Mutational analysis of a minibinder designed against a DUF3291 domain-containing protein

The starting design is a 66-residue binder whose two helices both lie against the target, a DUF3291 domain-containing protein from Actinomycetes. All structures and effects described here come from a structure prediction model, and no binding has been measured.

Target sequence: MPPLPWRTKLPASPHQEYLVMASRLPLRSHRTIPRFLGLTMSVARQLEGTSGLVGYRLLAQPMRKTFWTLSAWTDRDALDAFVRTMPHLAVMGKLRTQMGPTRFTTWMAPGSALPIAWDDAMERLRRVPAPEGPASR

Starting design: SEEEGEEILKMFVEMADAILDAIQKLEKKMKKKGGGSEEEEKELKKLYEMLALVIIQRDAFMAYLQ

Modelled complex:
């Protein structure tokens, strides 16, 4: 499946710095209840309407059940504000447990570097330590 | 609590799995017909957009907790 092209939500100034997030998420593709899909659609609409998101893109590898995302945010305060407005989500302390070998990283990039190339994002994600850190030295 | 945070992260993964399941069902339907209608292609694109947005919400939550 081809990648989802970069979706611009806010114009980027070439010299301004933006917070970029990249992630690699393996999924297991379990059967689901149709009501659960309706809930996921409602949650997804909130992000569409929320300020601070500059743009995003998706690379889907369905045969590997692996999904890569990139997003760019006005700044960390905008991202934090978005999280605080998620419906019925309590703010939690730092979490240790993760589902599957998830990788996640953030960095600052100028607006002229958006959209981030997938090769750049994948290389940065490859350098993130595996979630098995405590068991290995 | 830490248990509530883990439940929220699992919820986002389950939401993403639900969207993936819907994508796979629609793709199977479209292939069975020898290619999808214009309406089905638009729905497929929308499902991929929703998948991206759900994953980004999970990532934002993870970043917020750091």
């Amino acid at each position: 499946m081809p990648p989802l092209p970069w979706r611009t939500k806010l114009p980027a100034s070439p010299h301004q710095e933006y917070l970029v997030m990249a992630s690699r998420l393996p999924l297991r593709s379990h059967r689901t209840i149709p009501r659960f899909l309706g809930l996921t659609m409602s949650v997804a609409r909130q992000l569409e309407g929320t300020s601070g998101l500059v743009g995003y893109r998706l690379l889907a590898q369905p045969m590997r059940k692996t999904f890569w995302t990139l997003s760019a945010w006005t700044d960390r305060d905008a991202l934090d504000a978005f999280v605080r407005t998620m419906p019925h989500l309590a703010v939690m302390g730092k979490l240790r447990t993760q589902m599957g070998p998830t990788r996640f990283t953030t960095w600052m990039a100028p607006g002229s570097a958006l959209p981030i190339a997938w090769d750049d994002a994948m290389e940065r994600l490859r350098r993130v330590p595996a979630p098995e850190g405590p068991a290995s030295r | 609590s830490e248990e509530e945070g883990e439940e929220i992260l699992k919820m986002f993964v389950e939401m993403a799995d639900a969207i993936l399941d819907a994508i796979q069902k629609l793709e199977k339907k479209m292939k069975k017909k020898g290619g999808g209608s214009e309406e089905e292609e638009k729905e497929l694109k929308k499902l991929y957009e929703m998948l991206a947005l759900v994953i980004i919400q999970r990532d934002a939550f993870m970043a917020y907790l750091q």

Binder helix 1 runs along the target helix bearing F36 and T40 and past the loop that includes target L27, R28 and S29. Binder helix 2 lies between the target's strands, which present L25, Y56, L58, T69 and F104, and helices that present L47, L79 and F82. The interface is largely hydrophobic, with scattered hydrogen bonds. Mutations are made in the binder, and each mutant is compared with the parent sequence, meaning the best design up to that point.

1. The binder carrying D17E is predicted to outperform the parent sequence in binding the target. In helix 1, the aspartate packs against target L27 and hydrogen-bonds to the backbone of target R28. Glutamate retains both interactions, packs against target R28 and H30, and adds a hydrogen bond to the histidine. Its extra methylene probably supplies the reach to follow this loop. D17E is carried forward.

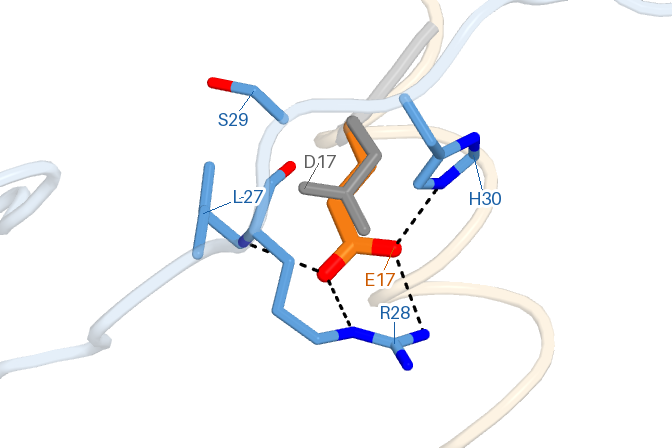
D17E beside target L27, R28, S29 and H30, with the old side chain in gray, the new one in orange and target residues in blue. Here and below, any dashes link polar atoms that lie close in one sampled model; only those that persist from model to model count as bonds in the text.

2. The interface of the E17Q, I19K mutant is likely worse than that of the parent sequence. Glutamine gives up the contacts with target R28 and H30 and bonds instead to the backbone of target S29. Lysine, also in helix 1, still meets target T40 but brings a charge to a formerly nonpolar contact. Either mutation could be responsible, and neither is kept.

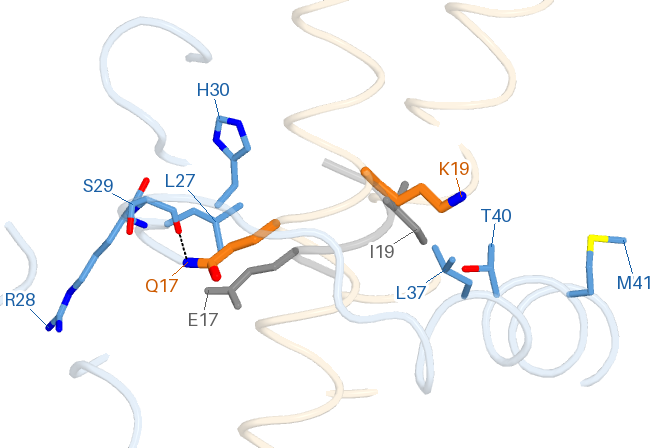
E17Q and I19K with target L27, R28, S29, H30 and T40.

3. Carrying V13Y, the binder is impaired in predicted binding relative to the parent sequence. This helix 1 valine only grazes target L25 and L27, whereas tyrosine packs against both, reaches target T97 and M99, and bonds to the backbone of target R28. These gains do not explain the decline, although binder A22 and L47 lose their contacts with target L37 and M41, respectively. Valine stays.

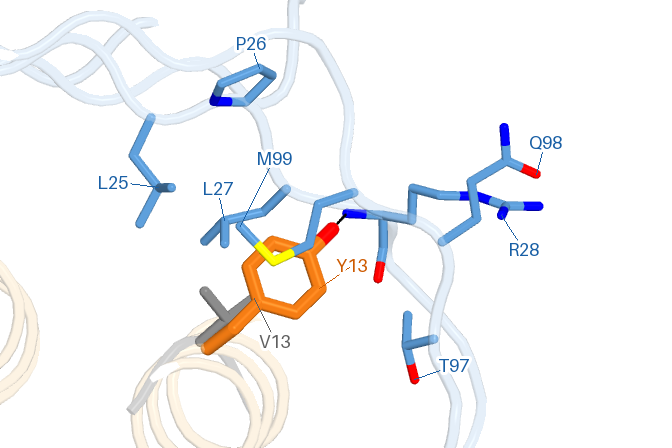
V13Y among target L25, L27, R28, T97 and M99.

4. The A60G mutant is expected to bind the target less well than the parent sequence. The alanine methyl in helix 2 rests on target L79, which glycine scarcely reaches, and binder L53 and I56 lose contacts with target A44 and L47. Glycine also favors helices less than alanine does, so both packing and rigidity may suffer. The mutation is dropped.

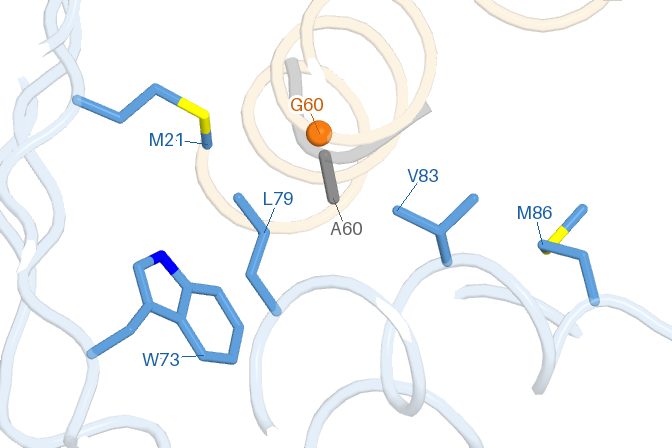
A60G near target M21, L79 and V83.

5. The binder carrying A52K is predicted to fall far short of the parent sequence. The helix 2 alanine sits against the strand residues Y56 and L58 of the target, and with lysine in its place the model finds no reliable binding arrangement. A long, charged side chain presumably cannot fit this close hydrophobic contact, and alanine is retained.

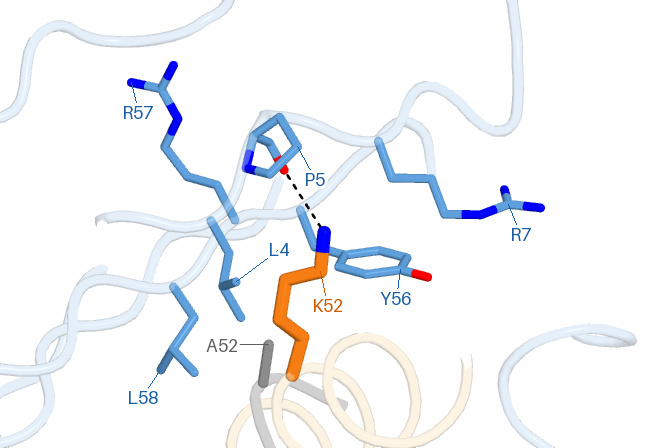
A52K with target R7, Y56 and L58.

6. The interface of the E17K mutant is likely about as good as that of the parent sequence. Lysine packs against target L27 and H30 but makes neither of the glutamate's hydrogen bonds, while binder L20 and D21 gain contacts with the same loop. That charge reversal is tolerated suggests packing can compensate for those bonds. With no clear gain, glutamate stays.

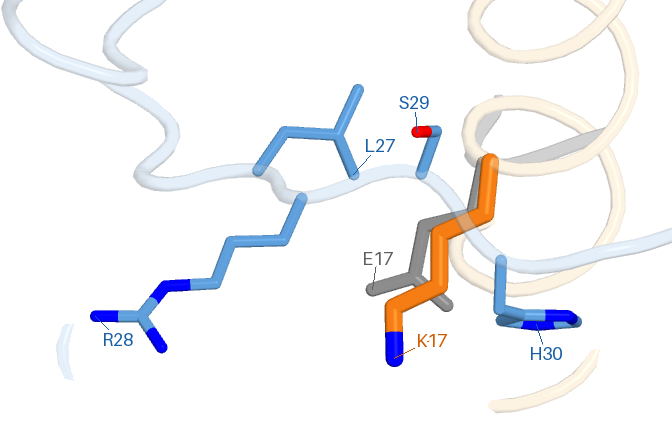
E17K beside target L27, R28 and H30.

7. Carrying M15W and Q66M, the binder is weaker in modelled binding than the parent sequence. In helix 1, tryptophan keeps target F36 and V43 but exchanges T40 for L39, and binder E17 loses its hold on target H30. The terminal methionine packs against target F104, which glutamine only brushed. The bulky indole may displace helix 1, but the pair is not tested separately, and both are discarded.

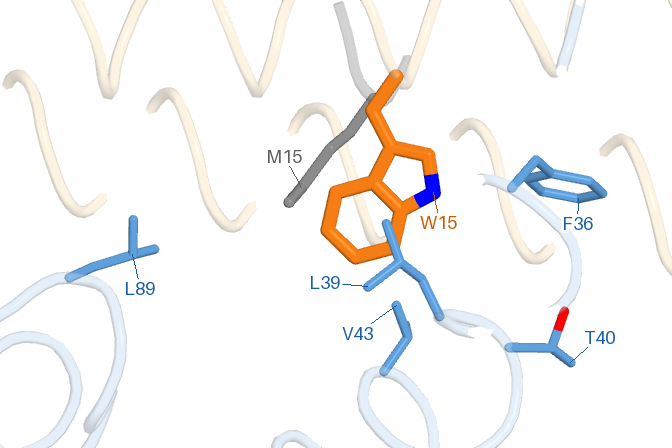
M15W against target F36, L39, T40 and V43.

8. The R58Y, F61Y mutant is expected to bind better than the parent sequence. Both sites lie in helix 2. Y58 preserves the arginine's packing on target L25, adds target M99 and hydrogen-bonds to target T102, while Y61 meets target V83 as phenylalanine did. Binder K10, V13 and E14 also engage the target loop from R96 to M99. A ring with a hydroxyl plausibly suits the mixed surface around position 58, although credit belongs to the pair, which is carried forward.

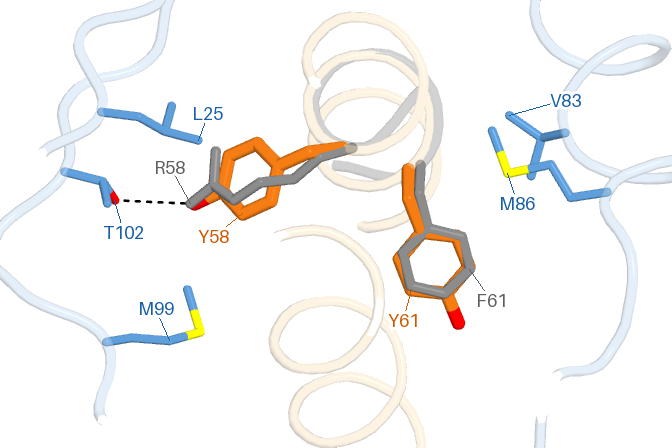
R58Y and F61Y with target L25, V83, M99 and T102.

9. The binder carrying L47A is predicted to perform far worse than the parent sequence. This helix 2 leucine packs against target M41, whereas alanine makes no stable contact, and binder K10, V13 and E14 lose their new loop contacts. Such distant losses suggest that the leucine may also help position the two helices. It is retained.

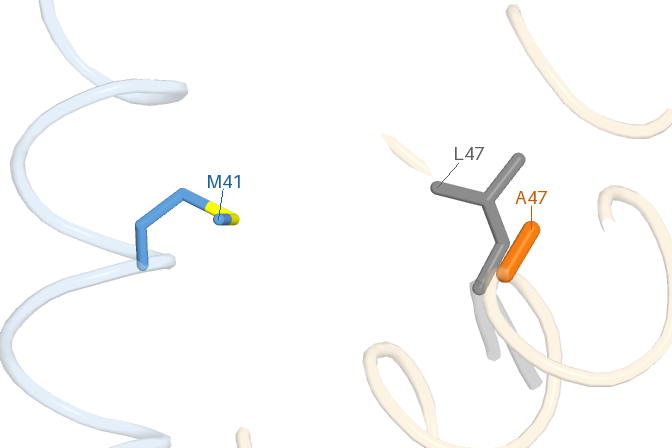
L47A opposite target M41.

10. The interface of the L20F mutant is likely better than that of the parent sequence. From helix 1, leucine touches target L27 and F67. Phenylalanine keeps these and extends to target R28, S29, P62 and K65. The broad ring appears to fill a space between the target's loop and strands that leucine only partly occupies. L20F joins the parent sequence.

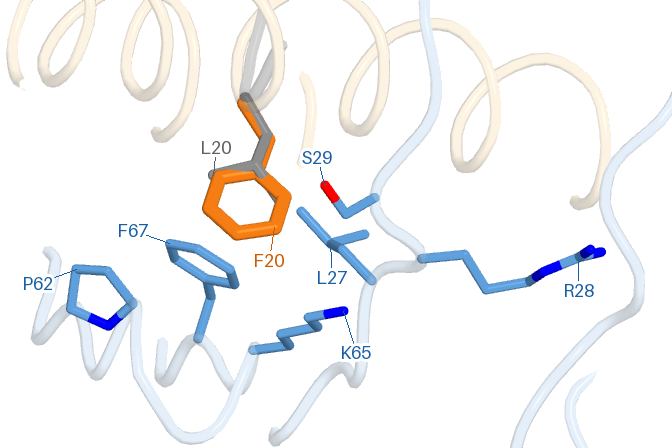
L20F among target L27, R28, S29, P62, K65 and F67.

11. Carrying M50I and Q57L, the binder is severely impaired in predicted binding relative to the parent sequence. Both mutations are in helix 2, where isoleucine keeps target M41 but loses A44, and leucine adds target V43 to the glutamine's contacts with target L47, F82 and M86. These modest changes do not account for so large a decline, though branched side chains may fit less readily than flexible ones. Neither mutation is isolated or kept.

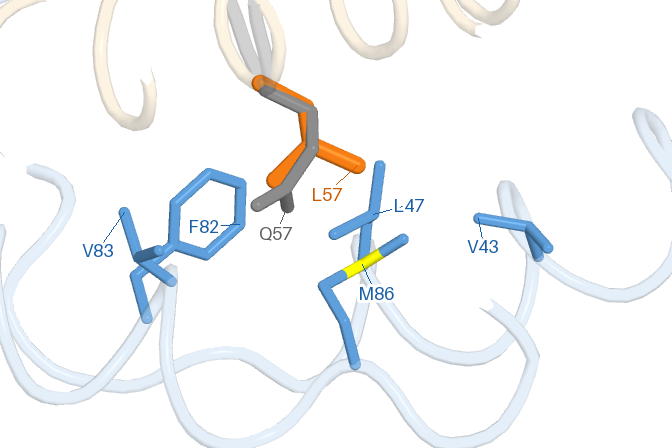
Q57L among target V43, L47, F82 and M86.

12. The V13Y, Q24H mutant is expected to bind better than the parent sequence. Y13 keeps the valine's contacts with target T97 and M99, adds target L25, L27 and T102, and hydrogen-bonds to the backbone at target P26 and G100. Further along helix 1, histidine packs against target S29, to which glutamine had hydrogen-bonded. Since V13Y alone was unfavorable in mutant 3, the gain may reflect Q24H or a different seating of the tyrosine after the intervening mutations. Both are carried forward.

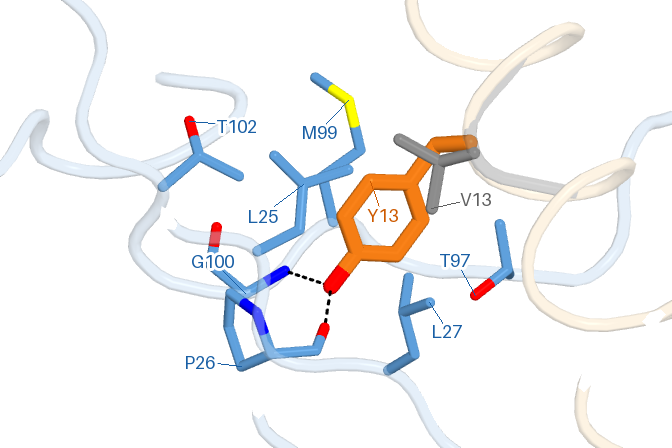
V13Y with target L25, P26, L27, T97, M99, G100 and T102.

13. The binder carrying L9A is predicted to underperform the parent sequence by a wide margin. Leucine and alanine at this helix 1 position both make only glancing contact with target M99, so direct contacts do not explain the result. Binder Y13, E14 and L53 each lose a contact, hinting that the leucine supports the binder's own structure. It stays in place.

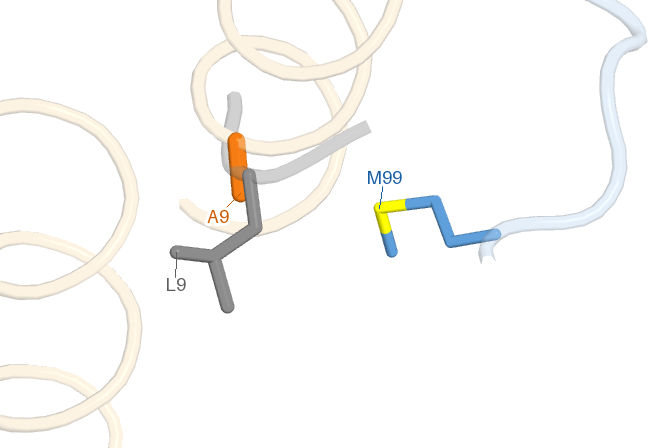
L9A near target M99.

14. The interface of the E17R, A60V mutant is likely far worse than that of the parent sequence. Arginine retains only packing against target H30, losing hydrogen bonds to target R28, H30 and T97. Valine adds target M21, L79 and V83 to the alanine's contact with target F82, possibly crowding the site. Because lysine was tolerated at position 17, positive charge alone is an unlikely explanation. Both mutations are dropped, their separate effects unresolved.

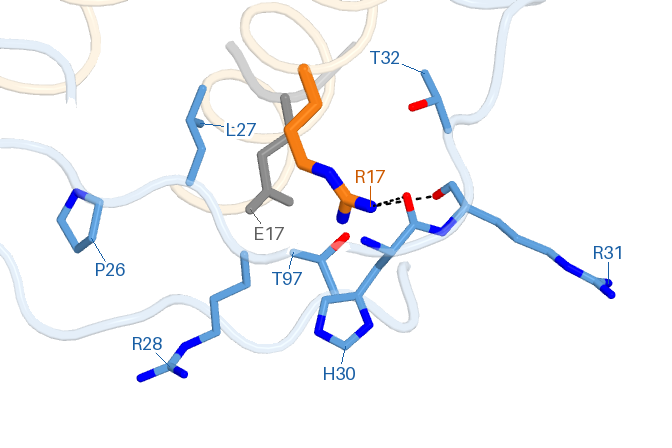
E17R with target L27, R28, H30 and T97.

15. Carrying E17D, the binder is reduced in predicted binding relative to the parent sequence. The restored aspartate forms a salt bridge with target R28 and bonds to the backbone from R28 to H30, but it loses target L27 and T97. As mutant 1 also suggests, the shorter side chain seems to fit less well, despite its polar interactions. Glutamate is retained.

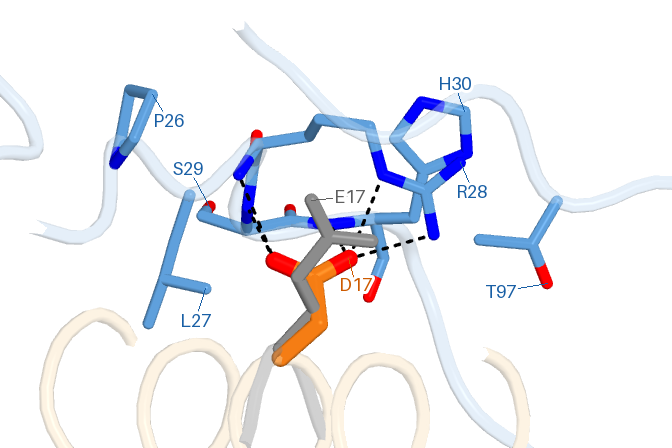
E17D beside target L27, R28, S29, H30 and T97.

16. The I56A mutant is expected to bind far worse than the parent sequence. The isoleucine projects from helix 2 into a pocket formed by target L47, Y56, T69 and S71, and the alanine mutant cannot be placed on the target with confidence. Truncation probably leaves a cavity at the center of the interface, so isoleucine stays.

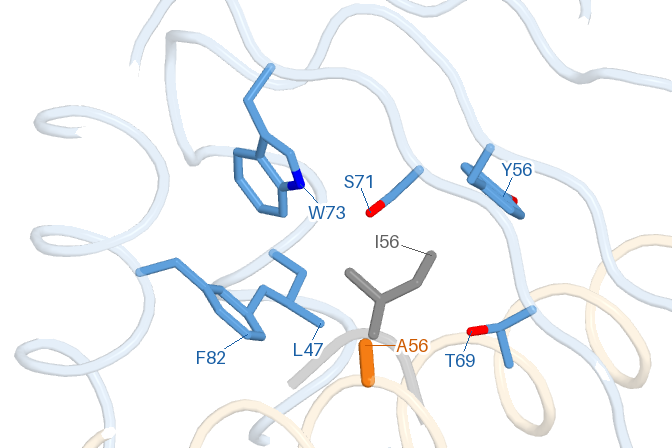
I56A among target L47, Y56, T69 and S71.

17. The binder carrying E7Q and I19V is predicted to roughly match the parent sequence. Where glutamate hardly reaches target L95, glutamine packs against target K94 and L95 and bonds to the latter's backbone. Valine keeps the contact with target T40. Binder E14 meanwhile loses target L95 and R96, so gains and losses along helix 1 may cancel. The pair is not adopted.

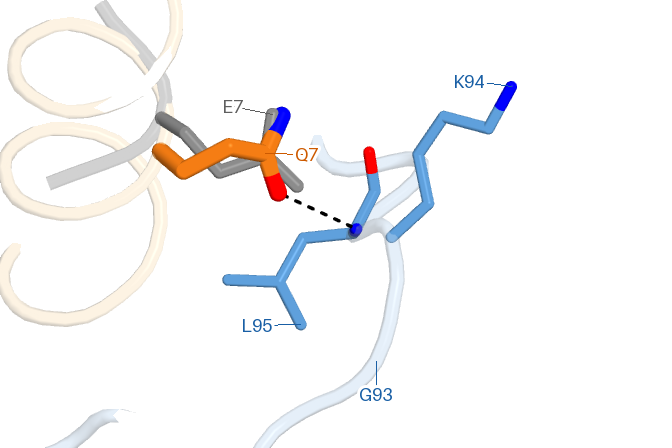
E7Q near target G93, K94 and L95.

18. The interface of the F20S mutant is likely worse than that of the parent sequence. Serine still touches target L27 and F67 but gives up target R28, S29, P62 and K65. Together with the leucine comparison in mutant 10, this suggests that the site favors a large hydrophobic ring. Phenylalanine is retained.

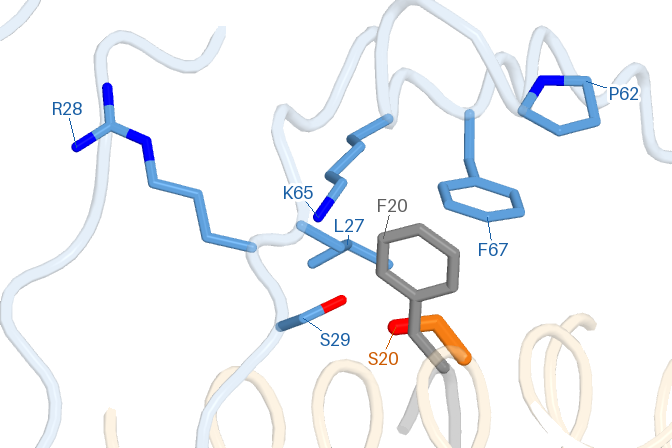
F20S among target L27, R28, S29, P62, K65 and F67.

The best design overall is mutant 12, which carries V13Y, D17E, L20F, Q24H, R58Y and F61Y. Its interface is modelled with confidence, and it is predicted to bind far better than the starting design.

Final design: SEEEGEEILKMFYEMAEAIFDAIHKLEKKMKKKGGGSEEEEKELKKLYEMLALVIIQYDAYMAYLQ

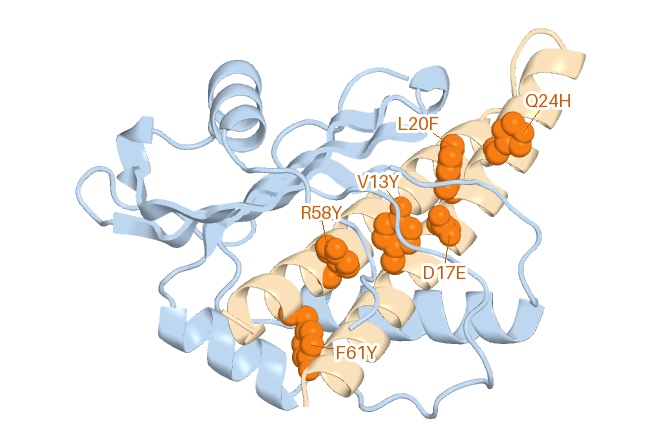
The final complex, with the target in pale blue, the binder in pale orange and side chains that differ from the start as orange spheres.

The predictions favor a closely fitted hydrophobic core along binder helix 2. Isoleucine at position 56 fills the pocket by target L47 and Y56, while alanines at 52 and 60 suit the close approaches to target L58 and F82. Tyrosines at 58 and 61 are favored as a pair, with the first combining packing on target L25 and a hydrogen bond to target T102.

Along binder helix 1, the predictions favor side chains that reach the target's loops. These are phenylalanine at 20, between target L27 and F67, and glutamate at 17, against target R28 and H30, where lysine does about as well. Tyrosine at 13 is favored only in the later background and together with histidine at 24. The binder's leucines at 9 and 47 are best preserved despite their sparse target contacts.

The predictions disfavor lysine at 52, glycine at 60, shortened side chains at 9, 17, 20, 47 and 56, and the pairs E17Q/I19K, M15W/Q66M, M50I/Q57L and E17R/A60V. Extra contacts at a mutated site appear to help only when the rest of the binder remains well seated.